# Reshaping a nanobody against a Methanospirillum protein adenylyltransferase

The target was a protein adenylyltransferase from Methanospirillum, possibly a single domain of it: MTSAIKSEEIFSTLHHSLNVVKERYHVDKLALFGSRARGDAHDDSDIDILVDFAPGADLLDLSGLKLYYEDIFGRTVDVVPRRAIRQELREAILADAIEI

The starting nanobody, numbered sequentially along its chain, was: QVQLQESGGGSVQAGGSLTLSCAASGYTSKIIEMGWFRQAPGKENEGVAAIILFVSRITYADSVKGRFTISRDNAKDTVYLRMNSLKPEDTAIYYCASSPIPNGLSGDYDYWGQGTQVTVSS

This is the structural model for those sequences.
């Protein structure tokens, strides 16, 4: 049984885990984007996280970060590197993003 | 850099109740999950209950489900284990542990308290 997750729980978790993921996964910055950032998500919506990686990060950091938050939240988490945003979506995504 | 202090242990008759507390201090922003473990004399540590903070996802050992409840203080620096309907086989040293990653009831936690004794007489 998957519990619903409130947006305030997501923000708190991302905020308090920031130092952990910086150390473990070479993260520089995190932001929430998508419906959770816009405030129009329902409690079982996916969680969309925008990431800036520090130099030296690799694909294991990306996959590790995704699995880390999926273990914590118990649901699908989409982790998107900032440099991987498609050009045509960039302005819209960045306009809605909430930095952690 | 994280320090954990258990309290609330003691002796109680079978069927009784105790509540354990674990206060975390130091660099608590590294804590994502806290758990309670116990070790009876001559036995290995076993996981009792674990909670992923902020989202409150909880795991219990089968042997304590329905009797024990893990919870946290909203300030995130203290977790509790309320133990009801205690049995002699619950007698053990109870340890608090914390981790920056989810581990559930596995004992692969980064920081450990010193333990508090719980004794249940028949």
């Amino acid at each position: 049984m998957t519990s619903a997750i409130k947006s305030e729980e997501i923000f708190s978790t991302l905020h308090h885990s920031l130092n952990v993921v910086k150390e473990r996964y070479h993260v520089d910055k995190l932001a929430l984007f998508g419906s959770r950032a816009r405030g129009d998500a329902h409690d079982d919506s996916d969680i969309d996280i925008l990431v800036d990686f520090a130099p030296g990060a690799d694909l294991l950091d990306l996959s590790g970060l995704k699995l880390y938050y999926e273990d914590i939240f118990g649901r699908t988490v989409d982790v998107v590197p900032r440099r991987a945003i498609r050009q045509e979506l960039r302005e819209a995504i960045l306009a809605d993003a909430i930095e952690i | 850099q994280v320090q954990l202090q258990e309290s609330g242990g003691g002796s109680v008759q079978a069927g009784g109740s105790l509540t354990l507390s674990c206060a975390a201090s130091g660099y608590t922003s590294k804590i994502i999950e806290m758990g309670w473990f116990r070790q009876a004399p001559g036995k290995e540590n076993e996981g009792v209950a674990a909670i992923i903070l902020f989202v409150s996802r909880i795991t219990y050992a089968d042997s304590v489900k329905g009797r024990f409840t893990i919870s946290r203080d909203n300030a995130k620096d203290t977790v509790y284990l309320r133990m009801n309907s205690l049995k002699p086989e619950d007698t053990a040293i109870y340890y608090c542990a914390s981790s920056p990653i989810p581990n559930g009831l596995s004992g692969d936690y980064d920081y450990w308290g010193q333990g508090t004794q719980v004794t249940v007489s028949s």

Nothing here was tested in a lab; all structures and outcomes are model predictions.

## The target's Ile72 and its surroundings

Tyrosine in place of the binder's Ile52 left the nanobody a much weaker predicted binder than the starting design, which served as the baseline. Ile52, in CDR2, had rested against the target's Ile72, a natural pairing of hydrophobic side chains. The mutant could not be placed on the target with confidence, so it can only be inferred that the larger ring did not fit.

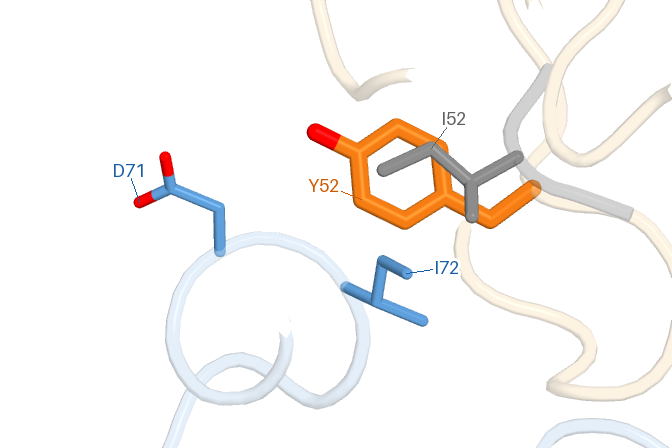
Tyrosine in place of Ile52 near the target's Asp71 and Ile72, with the old side chain gray, the new one orange and target residues blue. In every panel, a dashed line is a polar contact in that particular model; the description keeps to bonds found in a majority of the models.

The next mutant carried asparagine in place of Pro102, and the swap appeared to impair modelled binding. This CDR3 proline had nestled against the target's Tyr68, Asp71 and Ile72. With asparagine, no reliable binding arrangement emerged. Proline both stiffens a loop and offers a nonpolar ring, and losing either could have been responsible.

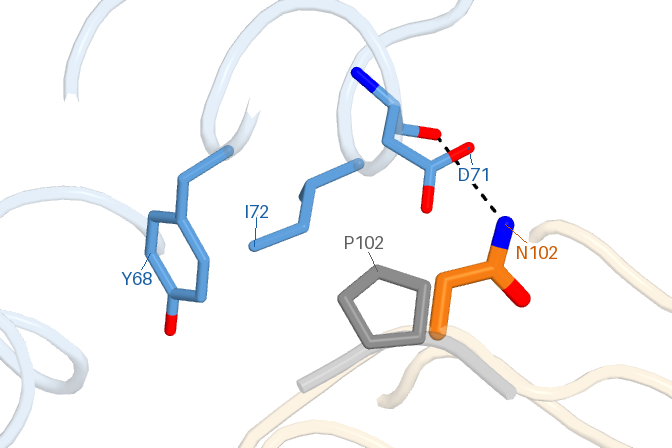
Asparagine in place of Pro102, with the target's Tyr68, Asp71 and Ile72.

## Around the target's Arg24 and His16

With glutamate in place of Asp110, predicted affinity stayed about level with the baseline. The CDR3 aspartate had only grazed the target's Arg24, and the longer glutamate did the same. Opposite charges can pair, but the extra reach produced no salt bridge. Asp110 stayed.

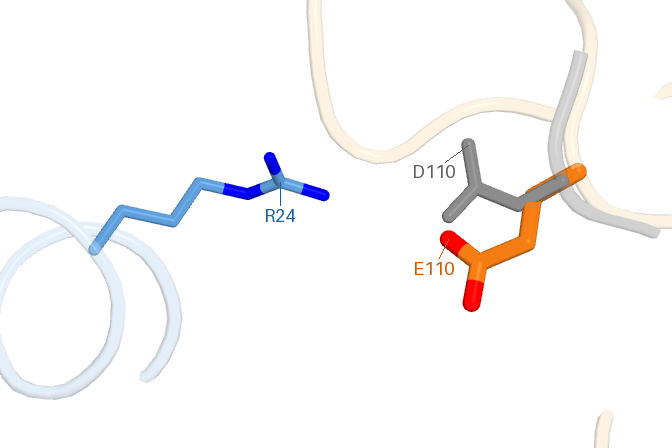
Glutamate in place of Asp110, with the target's Arg24.

Isoleucine in place of Leu53 left the nanobody about as good a predicted binder as before. The CDR2 leucine had hardly reached the target's Thr13, whereas isoleucine leaned on the target's His16, and the binder's Ile31 gained a backbone hydrogen bond to that histidine. The added contacts brought no clear benefit, and the swap was not kept.

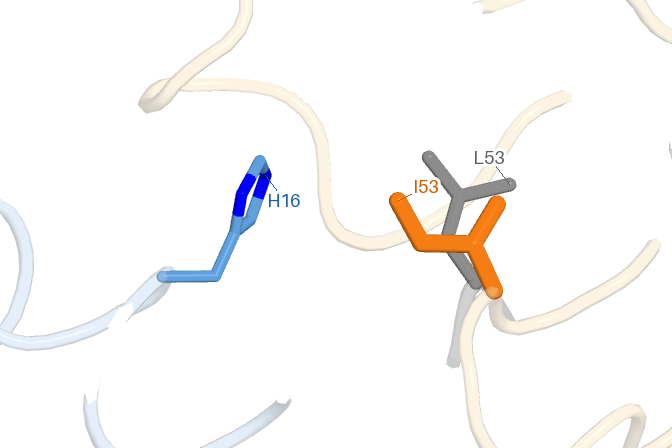
Isoleucine in place of Leu53, with the target's His16.

Serine in place of Phe54 appeared to impair modelled binding severely. The CDR2 ring had covered Ser12, Thr13 and His16 on a target helix, and the mutant had no dependable position on the target. Serine probably offered too little nonpolar surface to lie against that helix.

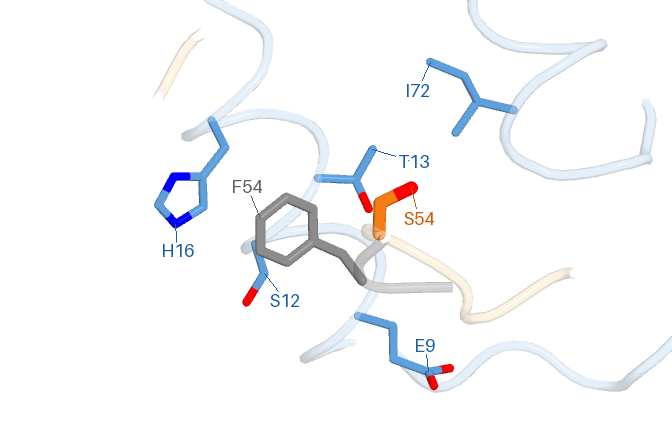
Serine in place of Phe54, laid onto the earlier design's pose, with the target's Glu9, Ser12, Thr13, His16 and Ile72.

## The face around the target's Val20

Predicted affinity rose with aspartate in place of Lys30, and this mutant became the baseline. The CDR1 lysine had formed a salt bridge with the target's Glu23. Aspartate gave that up and sat against the target's Val20 instead. A shorter side chain may have let the loop settle more comfortably, though the contacts alone did not explain why losing a salt bridge should help.

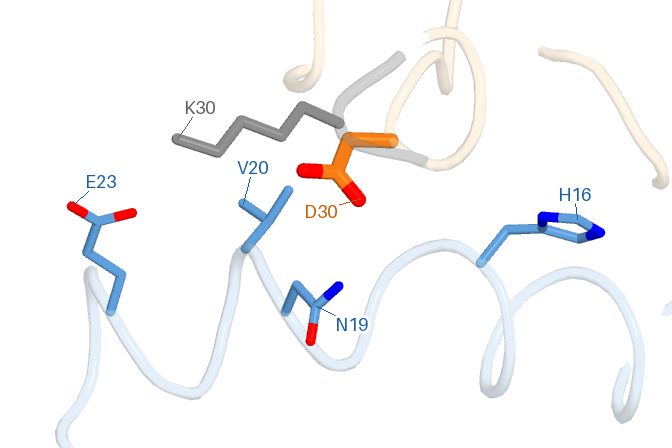
Aspartate in place of Lys30, with the target's His16, Asn19, Val20 and Glu23.

Phenylalanine in place of Ile101 made the nanobody a stronger predicted binder, and the swap joined Asp30 in the baseline. In CDR3, isoleucine had touched the target's Arg24 and Tyr68. Phenylalanine kept those partners and also reached Val20, while the binder's Ile32 gained contact with the target's His16. A broad, flat ring plausibly suited this site because it could lie against arginine and tyrosine while covering the hydrophobic valine.

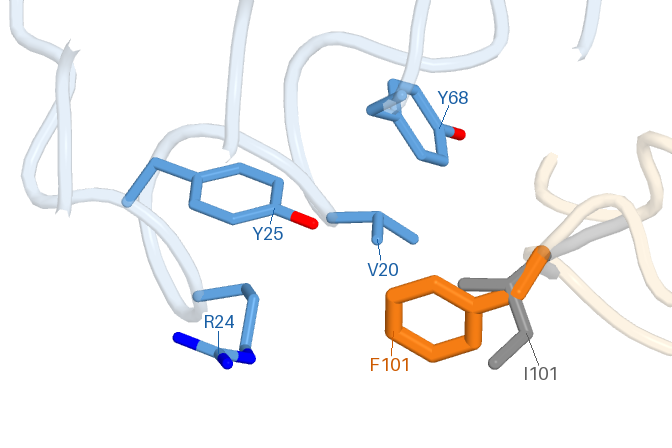
Phenylalanine in place of Ile101, with the target's Val20, Arg24, Tyr25 and Tyr68.

## Along the helix bearing His16

The following mutant had leucine in place of Phe54, which appeared to weaken modelled binding. In this baseline the ring lay on the target's Ser12 and His16. Leucine touched these and Thr13 as well, but the binder's Ile32 lost its contact with His16. Being hydrophobic was apparently not enough, perhaps because leucine's shape changed how neighboring residues met the helix. Phe54 remained.

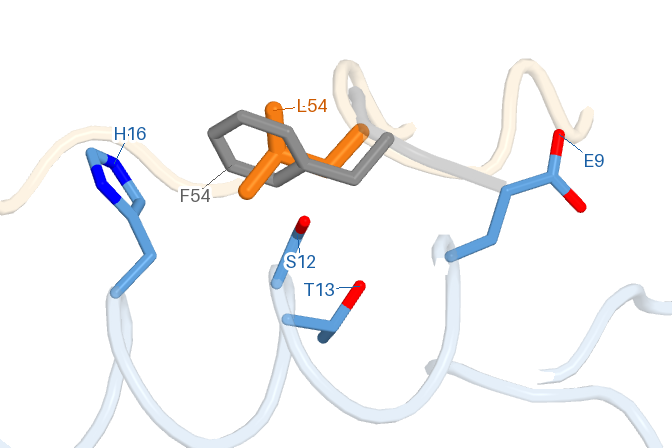
Leucine in place of Phe54, with the target's Glu9, Ser12, Thr13 and His16.

Predicted affinity increased with asparagine in place of Ser29, and the swap was carried forward alongside Asp30 and Phe101. The CDR1 serine had only brushed the target's His16. Asparagine hydrogen-bonded to it through both backbone and side-chain interactions. Its amide reaches farther than a serine hydroxyl and can donate or accept hydrogen bonds, which likely made it a good partner for histidine.

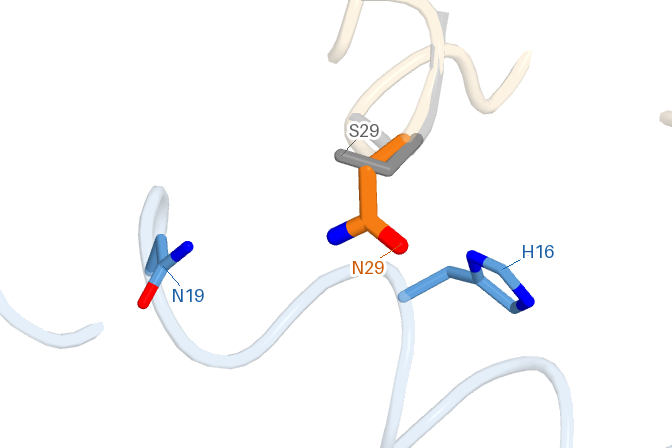
Asparagine in place of Ser29, with the target's His16 and Asn19.

Tyrosine in place of Asp30 left the nanobody a far weaker predicted binder. Like aspartate, it lay against the target's Val20, and it added a hydrogen bond to Glu23. However, the binder's Asn29 lost its hydrogen bonding to the target's His16, and Ile32 lost contact there too. The bulky ring seemed to have disturbed CDR1. Both lysine and tyrosine had engaged Glu23, yet both fared worse than the short aspartate, which stayed.

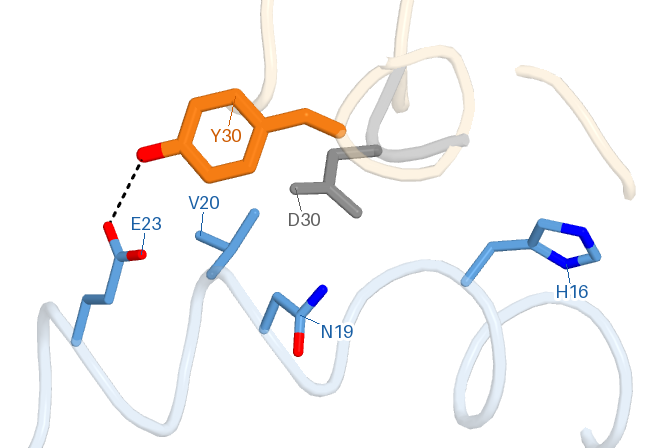
Tyrosine in place of Asp30, with the target's His16, Asn19, Val20 and Glu23.

## The backbone from Ile72 to Gly74

Tyrosine in place of Arg57 appeared to do heavy damage to modelled binding. This CDR2 arginine had hydrogen-bonded to the backbone of the target's Ile72 while lying along Phe73 and Gly74, where a helix gives way to a loop. Tyrosine made no lasting contact with the target, and the backbone hydrogen bond between the binder's Asn29 and the target's His16 also disappeared. A stiff ring probably could not follow the path of arginine's flexible chain.

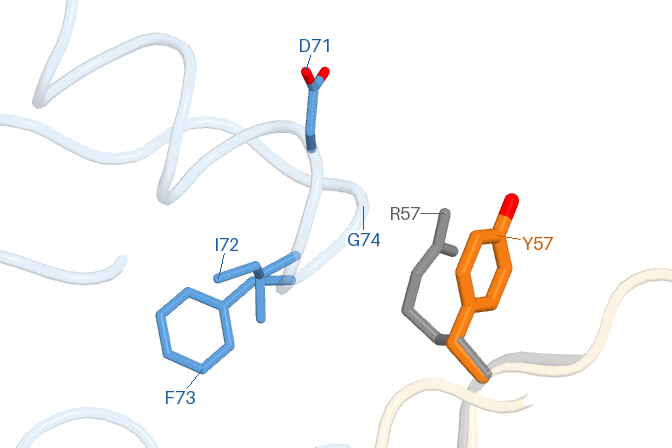
Tyrosine in place of Arg57, with the target's Asp71, Ile72, Phe73 and Gly74.

Predicted affinity fell with lysine in place of Arg57. Lysine kept the positive charge but only skimmed the target's Asp71, Ile72 and Gly74, without the backbone hydrogen bond. This suggested that arginine's reach and its flat, hydrogen-donating guanidinium group mattered beyond charge alone. The baseline kept Arg57.

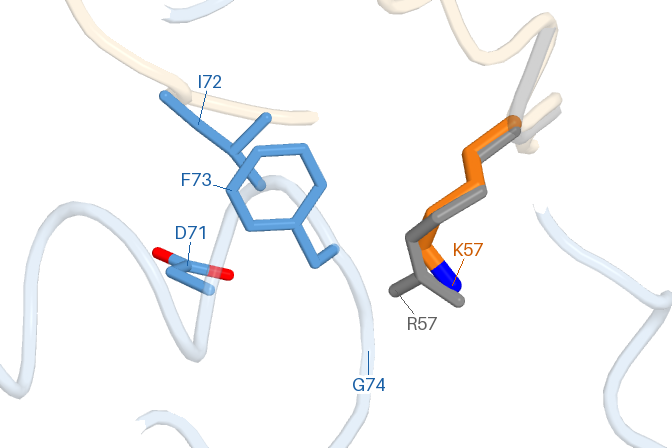
Lysine in place of Arg57, with the target's Asp71, Ile72, Phe73 and Gly74.

## From the target's Ser12 to Arg24

Proline in place of Phe54 made the nanobody a much poorer predicted binder. It touched only the target's Thr13, giving up the ring's contacts with Ser12 and His16. The binder's Asn29 and Ile32 lost their hold on His16 as well. Proline restricts the backbone, so it may have reshaped CDR2 and shifted the neighboring CDR1.

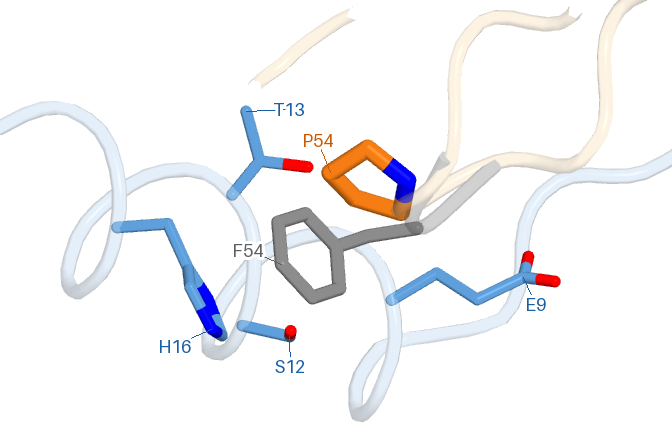
Proline in place of Phe54, with the target's Glu9, Ser12, Thr13 and His16.

Another mutant restored isoleucine in place of Phe101, and this appeared to reduce modelled binding. Of the ring's target partners, Val20, Arg24 and Tyr68, isoleucine retained only Arg24. The binder's Asp30 also came away from Val20, and Asn29 lost its backbone hydrogen bond to the target's His16. This supported the idea that the ring helped seat CDR1 as well as its own loop, and Phe101 stayed.

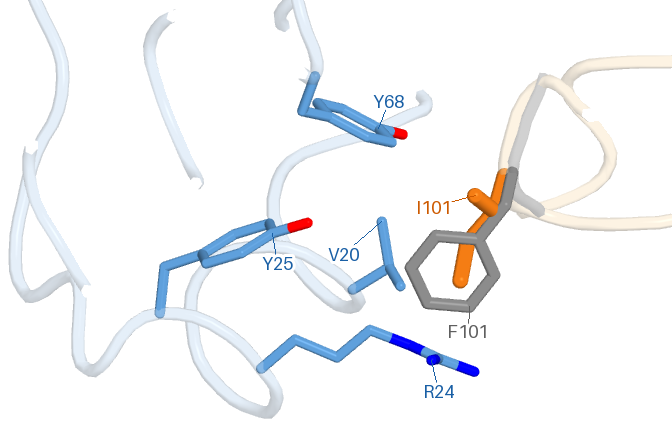
Isoleucine in place of Phe101, with the target's Val20, Arg24, Tyr25 and Tyr68.

Predicted affinity was roughly maintained with threonine in place of Phe54. Threonine kept the ring's contacts with the target's Ser12 and His16, and it both touched and hydrogen-bonded to Thr13. Elsewhere, the binder's Val55 gained contact with the target's Ile72, while Asp30 lost Val20.

An aromatic ring was therefore not essential. Threonine may have compensated by combining a hydroxyl with a methyl group for packing, a pairing that serine, leucine and proline all lack, although serine had been tried on an earlier baseline. With no clear gain, Phe54 was retained.

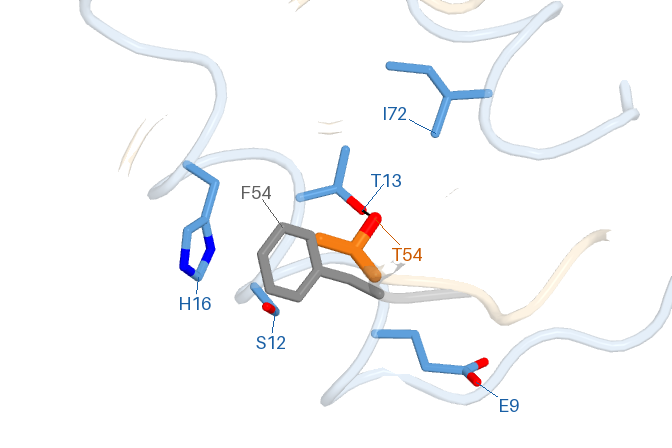
Threonine in place of Phe54, with the target's Glu9, Ser12, Thr13, His16 and Ile72.

## Beside the target's His16 and Gly74

Valine in place of Asn29 left the nanobody a far weaker predicted binder. Its side chain cannot form hydrogen bonds, and it made only glancing contact with the target's His16, losing the backbone bond too. A new contact between the binder's Val55 and the target's Glu9 did not make up for it. As with serine, falling short of the histidine seemed to be the problem, so Asn29 stayed.

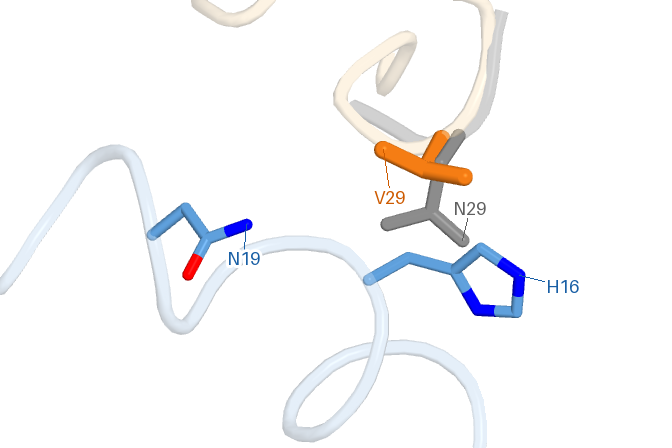
Valine in place of Asn29, with the target's His16 and Asn19.

Methionine in place of Arg57 appeared to impair modelled binding and was not kept. It lay against the target's Gly74 but lost Phe73 and the hydrogen bond to the Ile72 backbone. Methionine is long and flexible but has no side-chain hydrogen-bond donor. Every replacement tried here lost that bond, which pointed to it as a key part of arginine's role.

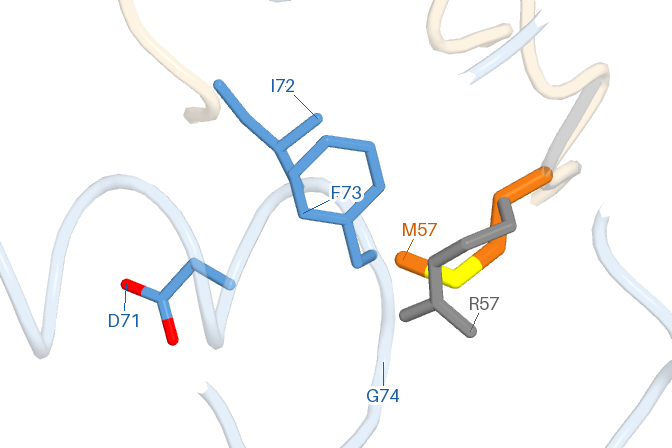
Methionine in place of Arg57, with the target's Asp71, Ile72, Phe73 and Gly74.

## The interface as a whole

The best design carried asparagine in place of Ser29, aspartate in place of Lys30 and phenylalanine in place of Ile101. It was predicted to bind far better than the start, with a confidently modelled interface.

Its sequence was: QVQLQESGGGSVQAGGSLTLSCAASGYTNDIIEMGWFRQAPGKENEGVAAIILFVSRITYADSVKGRFTISRDNAKDTVYLRMNSLKPEDTAIYYCASSPFPNGLSGDYDYWGQGTQVTVSS

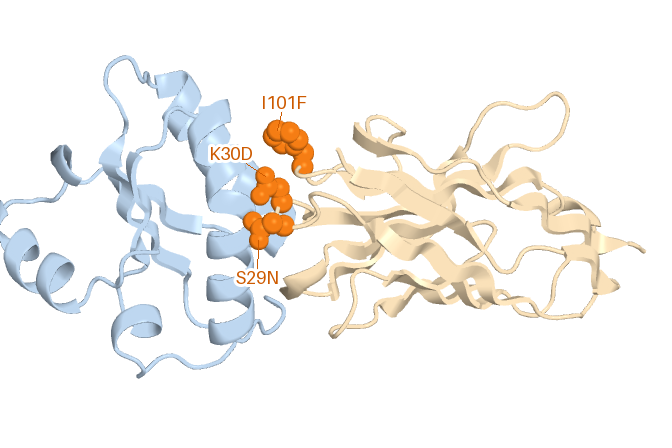
The whole final complex, with the target pale blue, the binder pale orange and side chains that differ from the start as orange spheres.

In CDR1, the predictions favored a polar amide at binder position 29 to bond with the target's His16, and a short aspartate at 30 beside Val20. The binder's Ile32 bridged the target's His16, Ser17 and Ile72, while its Tyr27 hydrogen-bonded to the target's Asn19, though neither binder position was varied.

In CDR2, they favored a compact hydrophobic isoleucine at 52 against the target's Ile72, phenylalanine or threonine at 54 along Ser12 and His16, and arginine at 57 to reach the Ile72 backbone. In CDR3, they favored an aromatic ring at 101 across the target's Val20, Arg24 and Tyr68, followed by proline at 102. The binder's Val55 and Pro100, both left unvaried, added contact with the target's Phe73 and with its Val20 and Tyr68, respectively.

The swaps to avoid, by these predictions, were tyrosine at binder positions 30, 52 or 57; lysine or methionine at 57; serine, leucine or proline at 54; valine at 29; and asparagine at 102. Reaching for the target's Glu23 did not pay, and designs that loosened their hold on its His16 consistently fared worse.